The binder, a nanobody, covers a largely hydrophobic, mostly helical patch on a bacterial DUF1799 domain-containing protein. All structures and outcomes here are computed predictions, with nothing measured in a lab.

Target sequence: MAFELWADHLKALELFLAISTQWRVVAGLGGAVTIGLDYSAAEAGLRLEGKIPAPSVWSDIRMIERGALEVLNEDKA

Starting nanobody: QVQLQESGGGLVQPGGSLRLSCAASGSLSNYLFTGWYRQVPGKERELVATIMSDGLEFFADSARGRFTISRGNAKNTVYLQMNNLKPEDTAVYYCWSFYSIPEREETWGQGTQVTVSS

Modelled complex:
Amino acid sequence: MAFELWADHLKALELFLAISTQWRVVAGLGGAVTIGLDYSAAEAGLRLEGKIPAPSVWSDIRMIERGALEVLNEDKA
Amino acid sequence: QVQLQESGGGLVQPGGSLRLSCAASGSLSNYLFTGWYRQVPGKERELVATIMSDGLEFFADSARGRFTISRGNAKNTVYLQMNNLKPEDTAVYYCWSFYSIPEREETWGQGTQVTVSS
């Protein structure tokens, strides 16, 4: 809760949304399990659009990815 | 697929406040993001604010410090509190929700007009 100002969070969000179709998914005992973004596919897409992010923006994208994985793989009631 | 309905738009004077509500037809708990975009005629929709399922909030620079976003207790409603409104905030505001698995899916509301004018 303590951190409230992040440079380029909106840019990271926009890029995350653009590559969010590139999830790797495998079969698990309880159904499909999402194991992460396919970074090679994501990079290719971003490069074709001229949107290769700076390292700090990429790091923020990875933070969003981690949060997404936790939610997408949780069994919610 | 949930359906989204906005409410709370209207006419307000500069410096005023409005609270937008977005009601979903079902639970938003499986959606990665829920939030708001806005659109001025002739321009593309732009993100205003969104909240991630883990509670992380994202704001456009124009909204930071003036708008807040929150979820209702039942997790089927998202609110946008807009304070210190300016004429440039005039737009149609759309509730938006994003579900990325099994493939990218987005759901949009019908839009609610916000007009800031003296």
């Amino acid at each position: 809760m303590a951190f409230e100002l992040w440079a380029d969070h909106l840019k990271a969000l926009e890029l995350f949304l653009a590559i969010s179709t590139q999830w790797r998914v495998v079969a698990g005992l309880g159904g499909a399990v999402t194991i992460g973004l396919d970074y090679s596919a994501a990079e290719a897409g971003l490069r074709l659009e001229g949107k290769i992010p700076a390292p700090s923006v990429w790091s923020d994208i990875r933070m969003i990815e981690r949060g997404a994985l936790e939610v997408l793989n949780e069994d919610k009631a | 697929q949930v359906q989204l309905q906005e409410s709370g738009g209207g006419l307000v004077q500069p410096g005023g406040s409005l609270r937008l509500s977005c009601a979903a037809s079902g639970s938003l708990s499986n959606y990665l993001f829920t939030g708001w975009y806005r659109q001025v005629p002739g321009k593309e929709r732009e993100l205003v604010a969104t909240i991630m399922s883990d509670g992380l909030e994202f704001f456009a620079d124009s909204a930071r410090g003036r708008f807040t976003i929150s979820r209702g207790n039942a997790k089927n409603t998202v609110y946008l509190q807009m304070n210190n409104l300016k004429p440039e905030d005039t737009a149609v505001y759309y509730c938006w929700s994003f579900y990325s698995i099994p493939e990218r899916e987005e759901t949009w509301g019908q839009g609610t007009q916000v007009t800031v004018s003296s």

Residues are numbered sequentially along each chain and belong to the binder unless labelled as the target's. Each variant is compared with the template, the best design so far, from which it is made.

Q: T34 has no consistent target contact, while in CDR2 S53 rests on target V71 and D54 grazes target G67. What do T34V, S53N and D54N do?

A: The variant roughly matches the template in silico and is not kept. N53 stays against target V71 and adds a hydrogen bond to the backbone of target G67, with no evident net benefit.

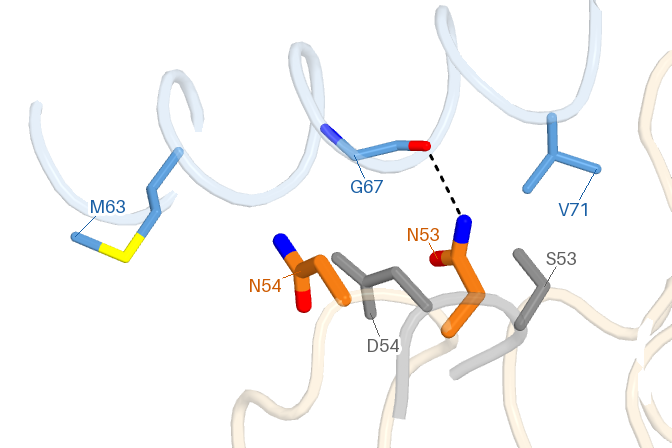
S53N and D54N near target M63, G67 and V71, with old side chains gray, new ones orange and target residues blue. Each close-up shows one of several predicted models, with close polar atoms joined by dashes; the discussion ignores those that don't recur across predictions.

Q: F33 in CDR1 lies against target L13, F16 and L17. In CDR3, S100 lacks a regular partner, and R104 meets target T21 and hydrogen-bonds to the backbone of target L17. How do F33L, S100R and R104Y fare?

A: This variant underperforms by a wide margin in silico and cannot be placed reliably on the target. Losing the F33 ring or the R104 bond could be responsible.

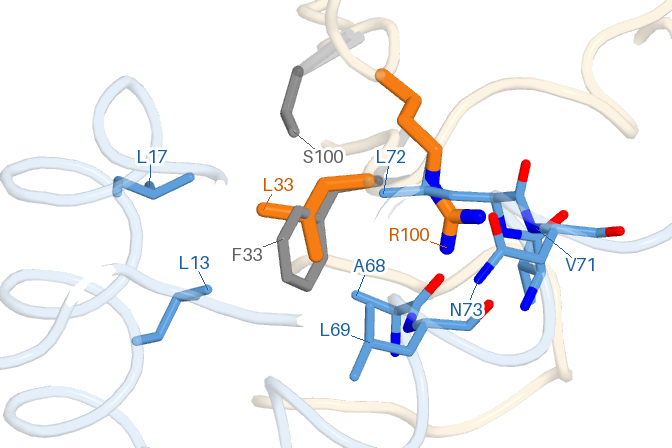
F33L and S100R overlaid on the template's pose, near target L13, L17, A68 and L72.

Q: L56 in CDR2 touches target W6. What if L56I and S100T accompany F33W, which enlarges the ring facing target L13, F16 and L17?

A: In silico, the variant greatly underperforms, leaving its binding mode uncertain. Tryptophan may be too bulky here, though its effect is not isolated.

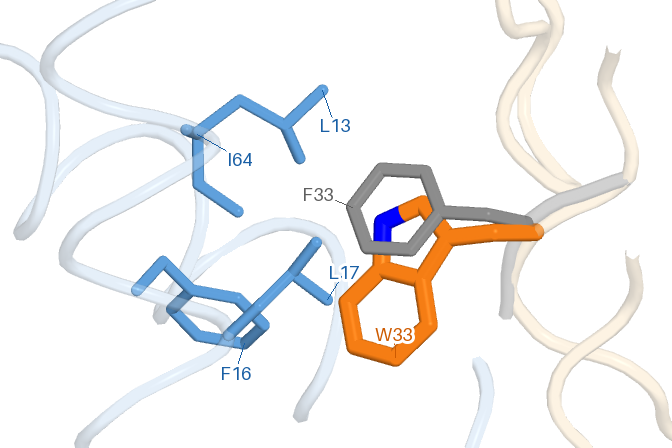
F33W overlaid on the template's pose, with target L13, F16, L17 and I64.

Q: T50 in CDR2 brushes target L13, which F33 also contacts, and L56 meets target W6. What follows from F33Y, T50I and L56N?

A: The combination underperforms in silico, without a dependable pose. The tyrosine hydroxyl and asparagine amide may be costly to bury against nonpolar partners.

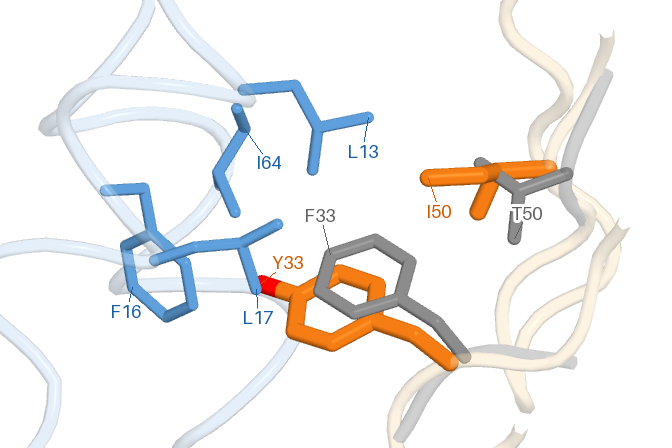
F33Y and T50I superimposed on the template's pose, beside target L13, F16, L17 and I64.

Q: L32 in CDR1 contacts target F16 and A68, F59 in CDR2 skims target L10, and W96 in CDR3 leans on target L17. What about L32K, F59W and W96Y?

A: The result underperforms heavily in silico, and its placement is unresolved. One plausible cause is lysine's charge, which would have to shed water to enter a hydrophobic site.

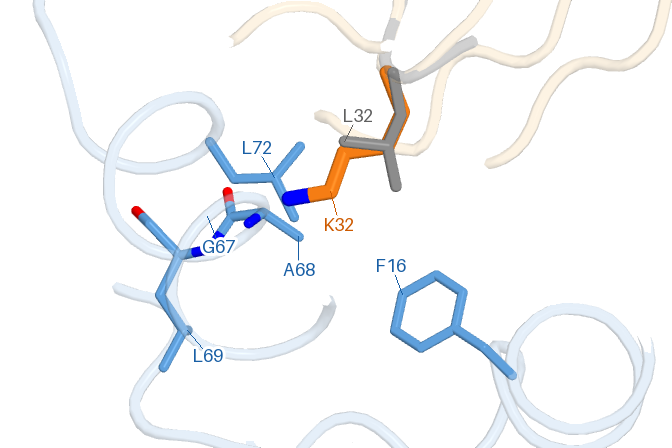
L32K overlaid on the template's pose, near target F16, A68 and L72.

Q: F58 in CDR2 spans target H9, L13 and I64. How does F58T fare with L32I, by target F16 and A68, and F59L, near target L10?

A: This variant underperforms in silico. No trustworthy complex emerges, but threonine is probably too small to cover the surface that phenylalanine spans.

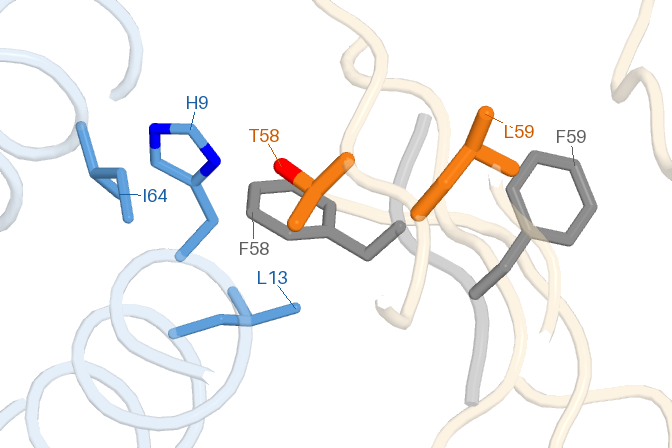
F58T and F59L with target H9, L13 and I64.

Q: F98 in CDR3 sits against target L17 and S20, S53 touches target V71, and F59 just reaches target L10. What comes of S53I, F59L and F98I?

A: Together they underperform the template in silico, with no settled pose. Branched isoleucine may fit poorly where the flat F98 ring lay, although the other substitutions could contribute.

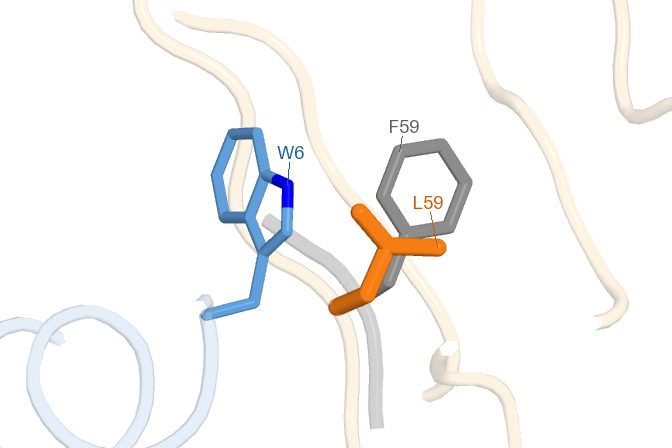
F59L with target W6.

Q: S29 in CDR1 grazes target V71, L32 meets target F16 and A68, and R104 engages target L17 and T21. What do S29G, L32H and R104I do?

A: The variant underperforms severely in silico, and its contacts cannot be assigned. Histidine adds polarity at a nonpolar site, and isoleucine cannot replace arginine's hydrogen bond. Either might matter.

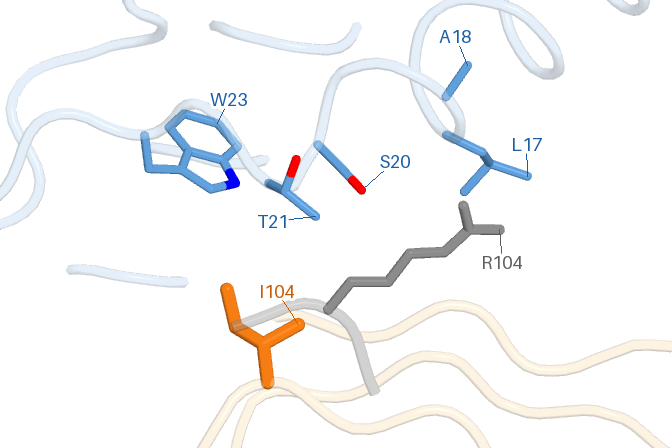
R104I superimposed on the template's pose, near target L17, A18, S20 and T21.

Q: I101 in CDR3 touches target W23 and L72. What happens when I101L joins S53N, at target V71, and R104K, at target L17 and T21?

A: The variant performs about on par in silico, so the template stays. N53 keeps target V71, L101 keeps only target L72, and K104 loses the hydrogen bond, merely brushing target L17, S20 and T21. That bond therefore seems dispensable in this setting.

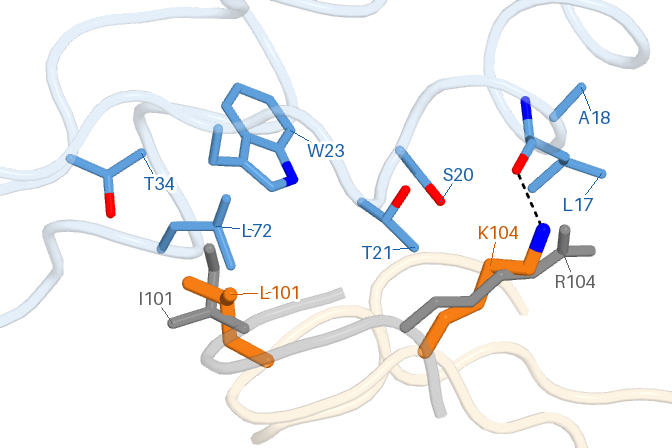
R104K and I101L with target L17, S20, T21, W23 and L72.

Q: M52 in CDR2 lies along target I64, G67 and A68, S53 meets target V71, and F98 covers target L17 and S20. How do M52I, S53V and F98I compare?

A: In silico they underperform, giving no reliable arrangement. Flexible methionine may follow the helix surface better than isoleucine does, and the ring at 98 is again missing.

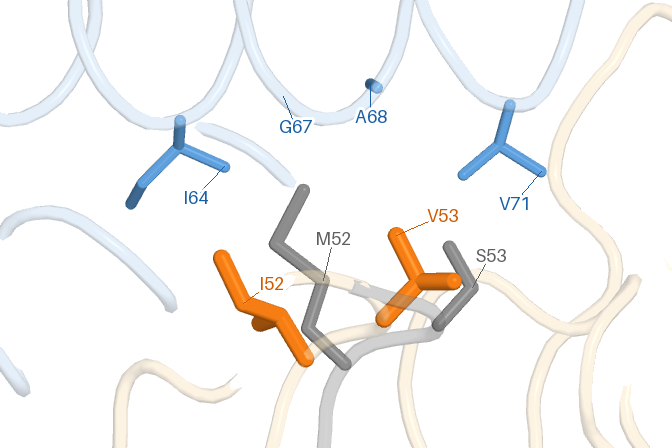
M52I and S53V with target I64, G67, A68 and V71.

Q: S53 contacts target V71, L56 target W6, and F58 target H9, L13 and I64. What is the effect of S53M, L56V and F58R?

A: The variant underperforms in silico, and where it sits is unclear. As with F58T, removing an aromatic ring from a mostly hydrophobic site is a likely contributor.

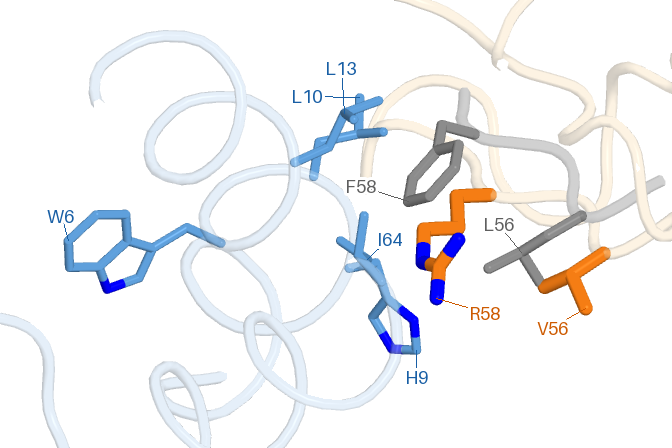
F58R and L56V with target W6, H9, L13 and I64.

Q: F33 and F98 both press on target L17, among other residues, while D54 skims target G67. What do F33M, D54S and F98V yield?

A: They yield a variant that underperforms in silico and lacks a credible pose. Methionine and valine are still hydrophobic, which suggests that size and shape also count.

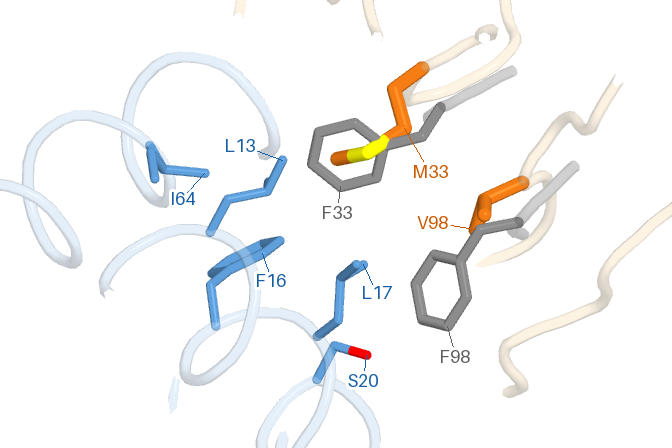
F33M and F98V with target L13, F16, L17 and S20.

Q: F33 and W96 share target L17, and T50 lightly touches target L13. What happens with F33M, T50W and W96M?

A: This set underperforms by a large margin in silico. Its geometry is uncertain, but removing the rings may leave gaps around target L17, while W50 may crowd its neighbours.

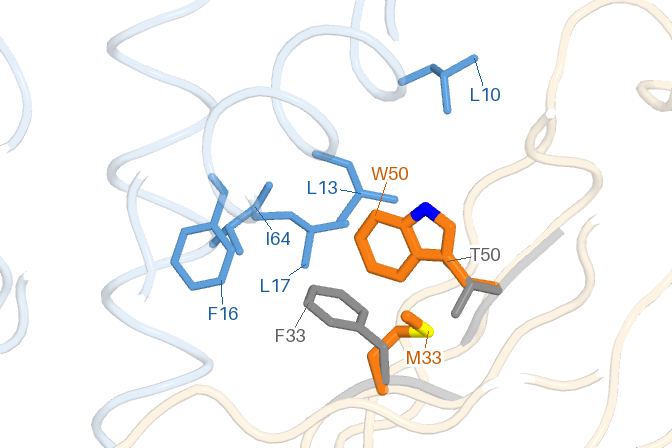
F33M and T50W overlaid on the template's pose, near target L10, L13, F16 and L17.

Q: S53 rests on target V71, F98 on target L17 and S20, and I101 on target W23 and L72. How do S53P, F98Y and I101L fare?

A: The variant greatly outperforms the template in silico and replaces it. Each new residue keeps the old partners, and Y98 adds a hydrogen bond to target S20. Elsewhere, F33 gains target I64, Y99 settles against target L72, and S100 hydrogen-bonds to the backbone of target S20. Tyrosine plausibly preserves ring packing while satisfying a polar neighbour, and proline may stiffen CDR2, but no substitution can be credited alone.

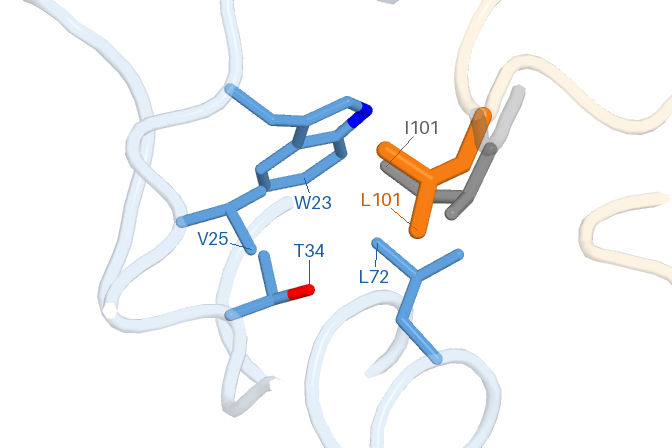
I101L with target W23, V25, T34 and L72.

Q: In this template, Y31 in CDR1 grazes target V71, L32 contacts target A68, V71 and L72, and L56 meets target M63 and I64. What about Y31R, L32M and L56I?

A: In silico, the variant underperforms sharply. R31 still only grazes target V71, M32 trades target V71 for W23, and I56 loses target I64. The rearranged packing may fit less well, though it hardly explains so large a drop.

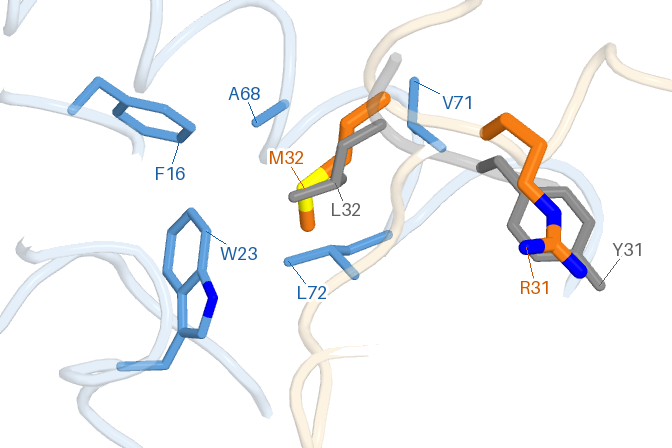
L32M and Y31R with target W23, A68, V71 and L72.

Q: Y99 in CDR3 leans on target L72. What if Y99R accompanies L32M and L56I, at the sites just described?

A: This variant underperforms in silico. R99 has no lasting contact, M32 touches target F16, W23, A68 and L72, and I56 retains target M63. D54 also comes close to the like-charged target E70. Lost tyrosine packing and charge repulsion are possible causes, as is L32M, shared with the previous variant.

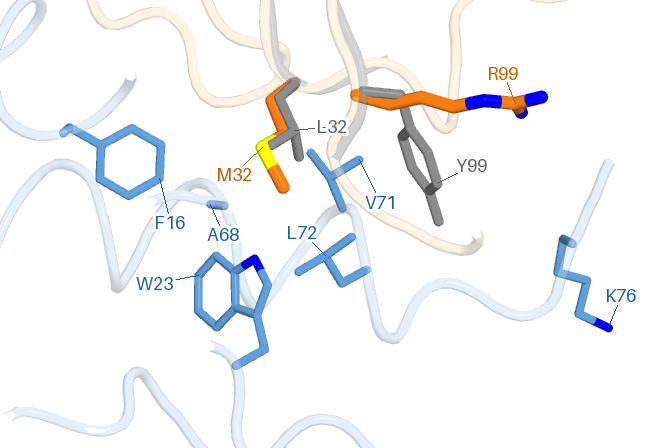
L32M and Y99R with target F16, W23, A68 and L72.

Q: T34 has no regular partner, L56 lies on target M63 and I64, and its neighbour E57 brushes target W6. What follows from T34V, L56R and E57T?

A: The combination strongly underperforms in silico. R56 reaches target F3 and hydrogen-bonds to the backbone of target M63, and Y99 bonds to target D75. T57 skims target F3, E4 and W6, while V34 stays uninvolved. The added bonds may not repay the cost of bringing a charge to a nonpolar surface.

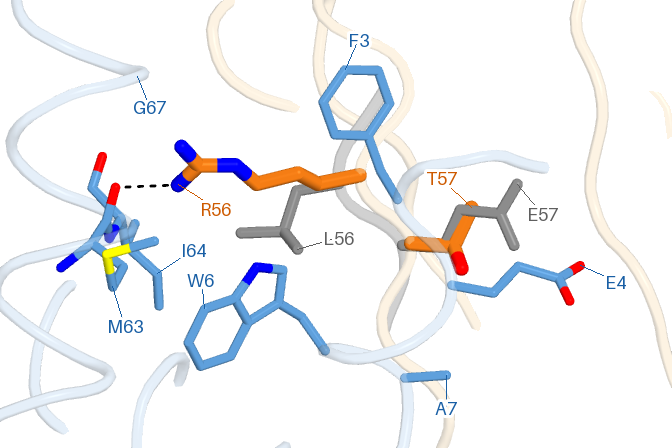
L56R and E57T with target F3, E4, W6, M63 and I64.

Q: D54 lightly touches target G67 and E70, L56 contacts target M63 and I64, and P102 in CDR3 grazes target T21. What do D54N, L56I and P102L do?

A: The variant outperforms in silico and becomes the template. N54 and L102 keep the same light contacts, and I56 only brushes target M63. L32 gains target F16, while S100 gains a hydrogen bond to target S20 and loses one to target W23. Removing the charge near target E70 may help, although D54N was also in the first variant, which made no headway. Replacing proline may instead let CDR3 settle differently.

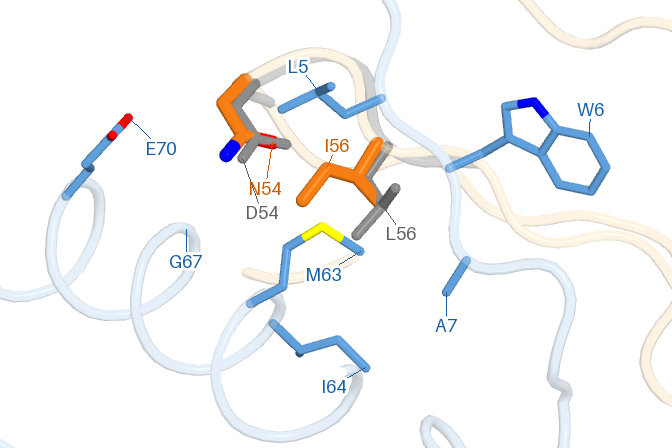
L56I and D54N with target M63, I64, G67 and E70.

Q: F33 now covers target L13, F16, L17 and I64, G55 in CDR2 has no consistent contact, and Y98 engages target L17 and S20. How do F33R, G55E and Y98T fare?

A: They underperform by a wide margin in silico, and no pose can be trusted. Arginine probably suits the hydrophobic patch poorly, and threonine lacks tyrosine's ring and reach.

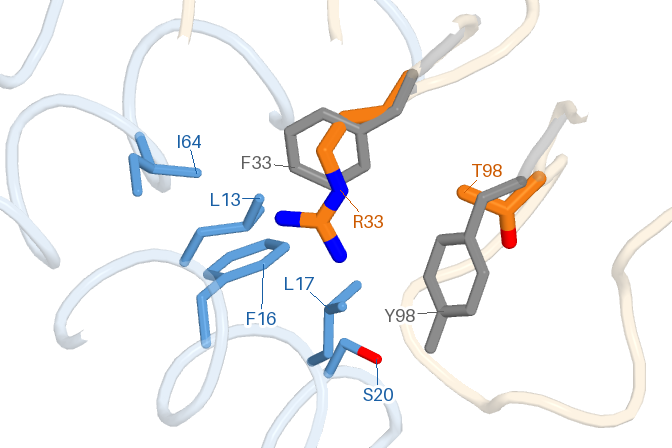
F33R and Y98T overlaid on the template's pose, with target L13, F16, L17, S20 and I64.

The best design carries S53P, D54N, L56I, F98Y, I101L and P102L. It far outperforms the starting nanobody in silico, and its interface is predicted with confidence.

Final sequence: QVQLQESGGGLVQPGGSLRLSCAASGSLSNYLFTGWYRQVPGKERELVATIMPNGIEFFADSARGRFTISRGNAKNTVYLQMNNLKPEDTAVYYCWSYYSLLEREETWGQGTQVTVSS

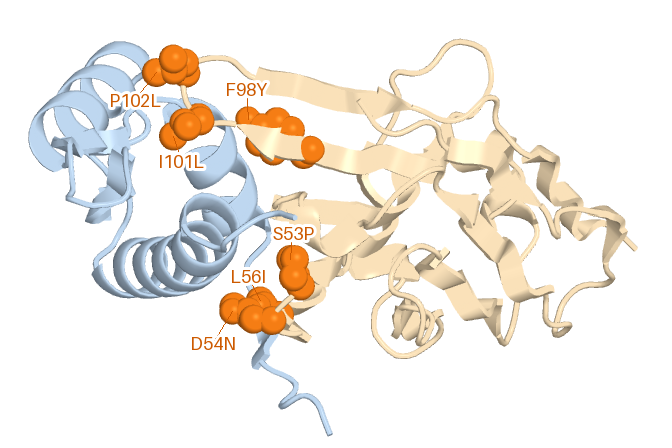
The whole final complex, with the target pale blue, the binder pale orange and side chains that differ from the start as orange spheres.

The predictions favor a binder with an aromatic, hydrophobic centre. F33 covers target L13, F16, L17 and I64, and F58 joins it on target L13 and I64. L32 bridges target F16, A68, V71 and L72, while M52 follows target I64, G67 and A68. Every variant that alters one of these binder positions underperforms, though always with other substitutions present.

Around that centre, the predictions favor nonpolar contacts from P53 to target V71, Y99 to target L72 and L101 to target W23. The polar edge at target S20 appears to suit hydrogen-bonding partners, namely the aromatic Y98 and the small S100. Nearby, R104 bonds to the backbone of target L17 and A18, although lysine seems tolerated there. A neutral residue at 54 may suit the approach to target E70.

The predictions argue against charged residues at 32, 33, 56 or 58, against resizing the ring at 33, and against giving up the rings at 58 or 98. Extra hydrogen bonds appear most useful when the central hydrophobic packing stays intact.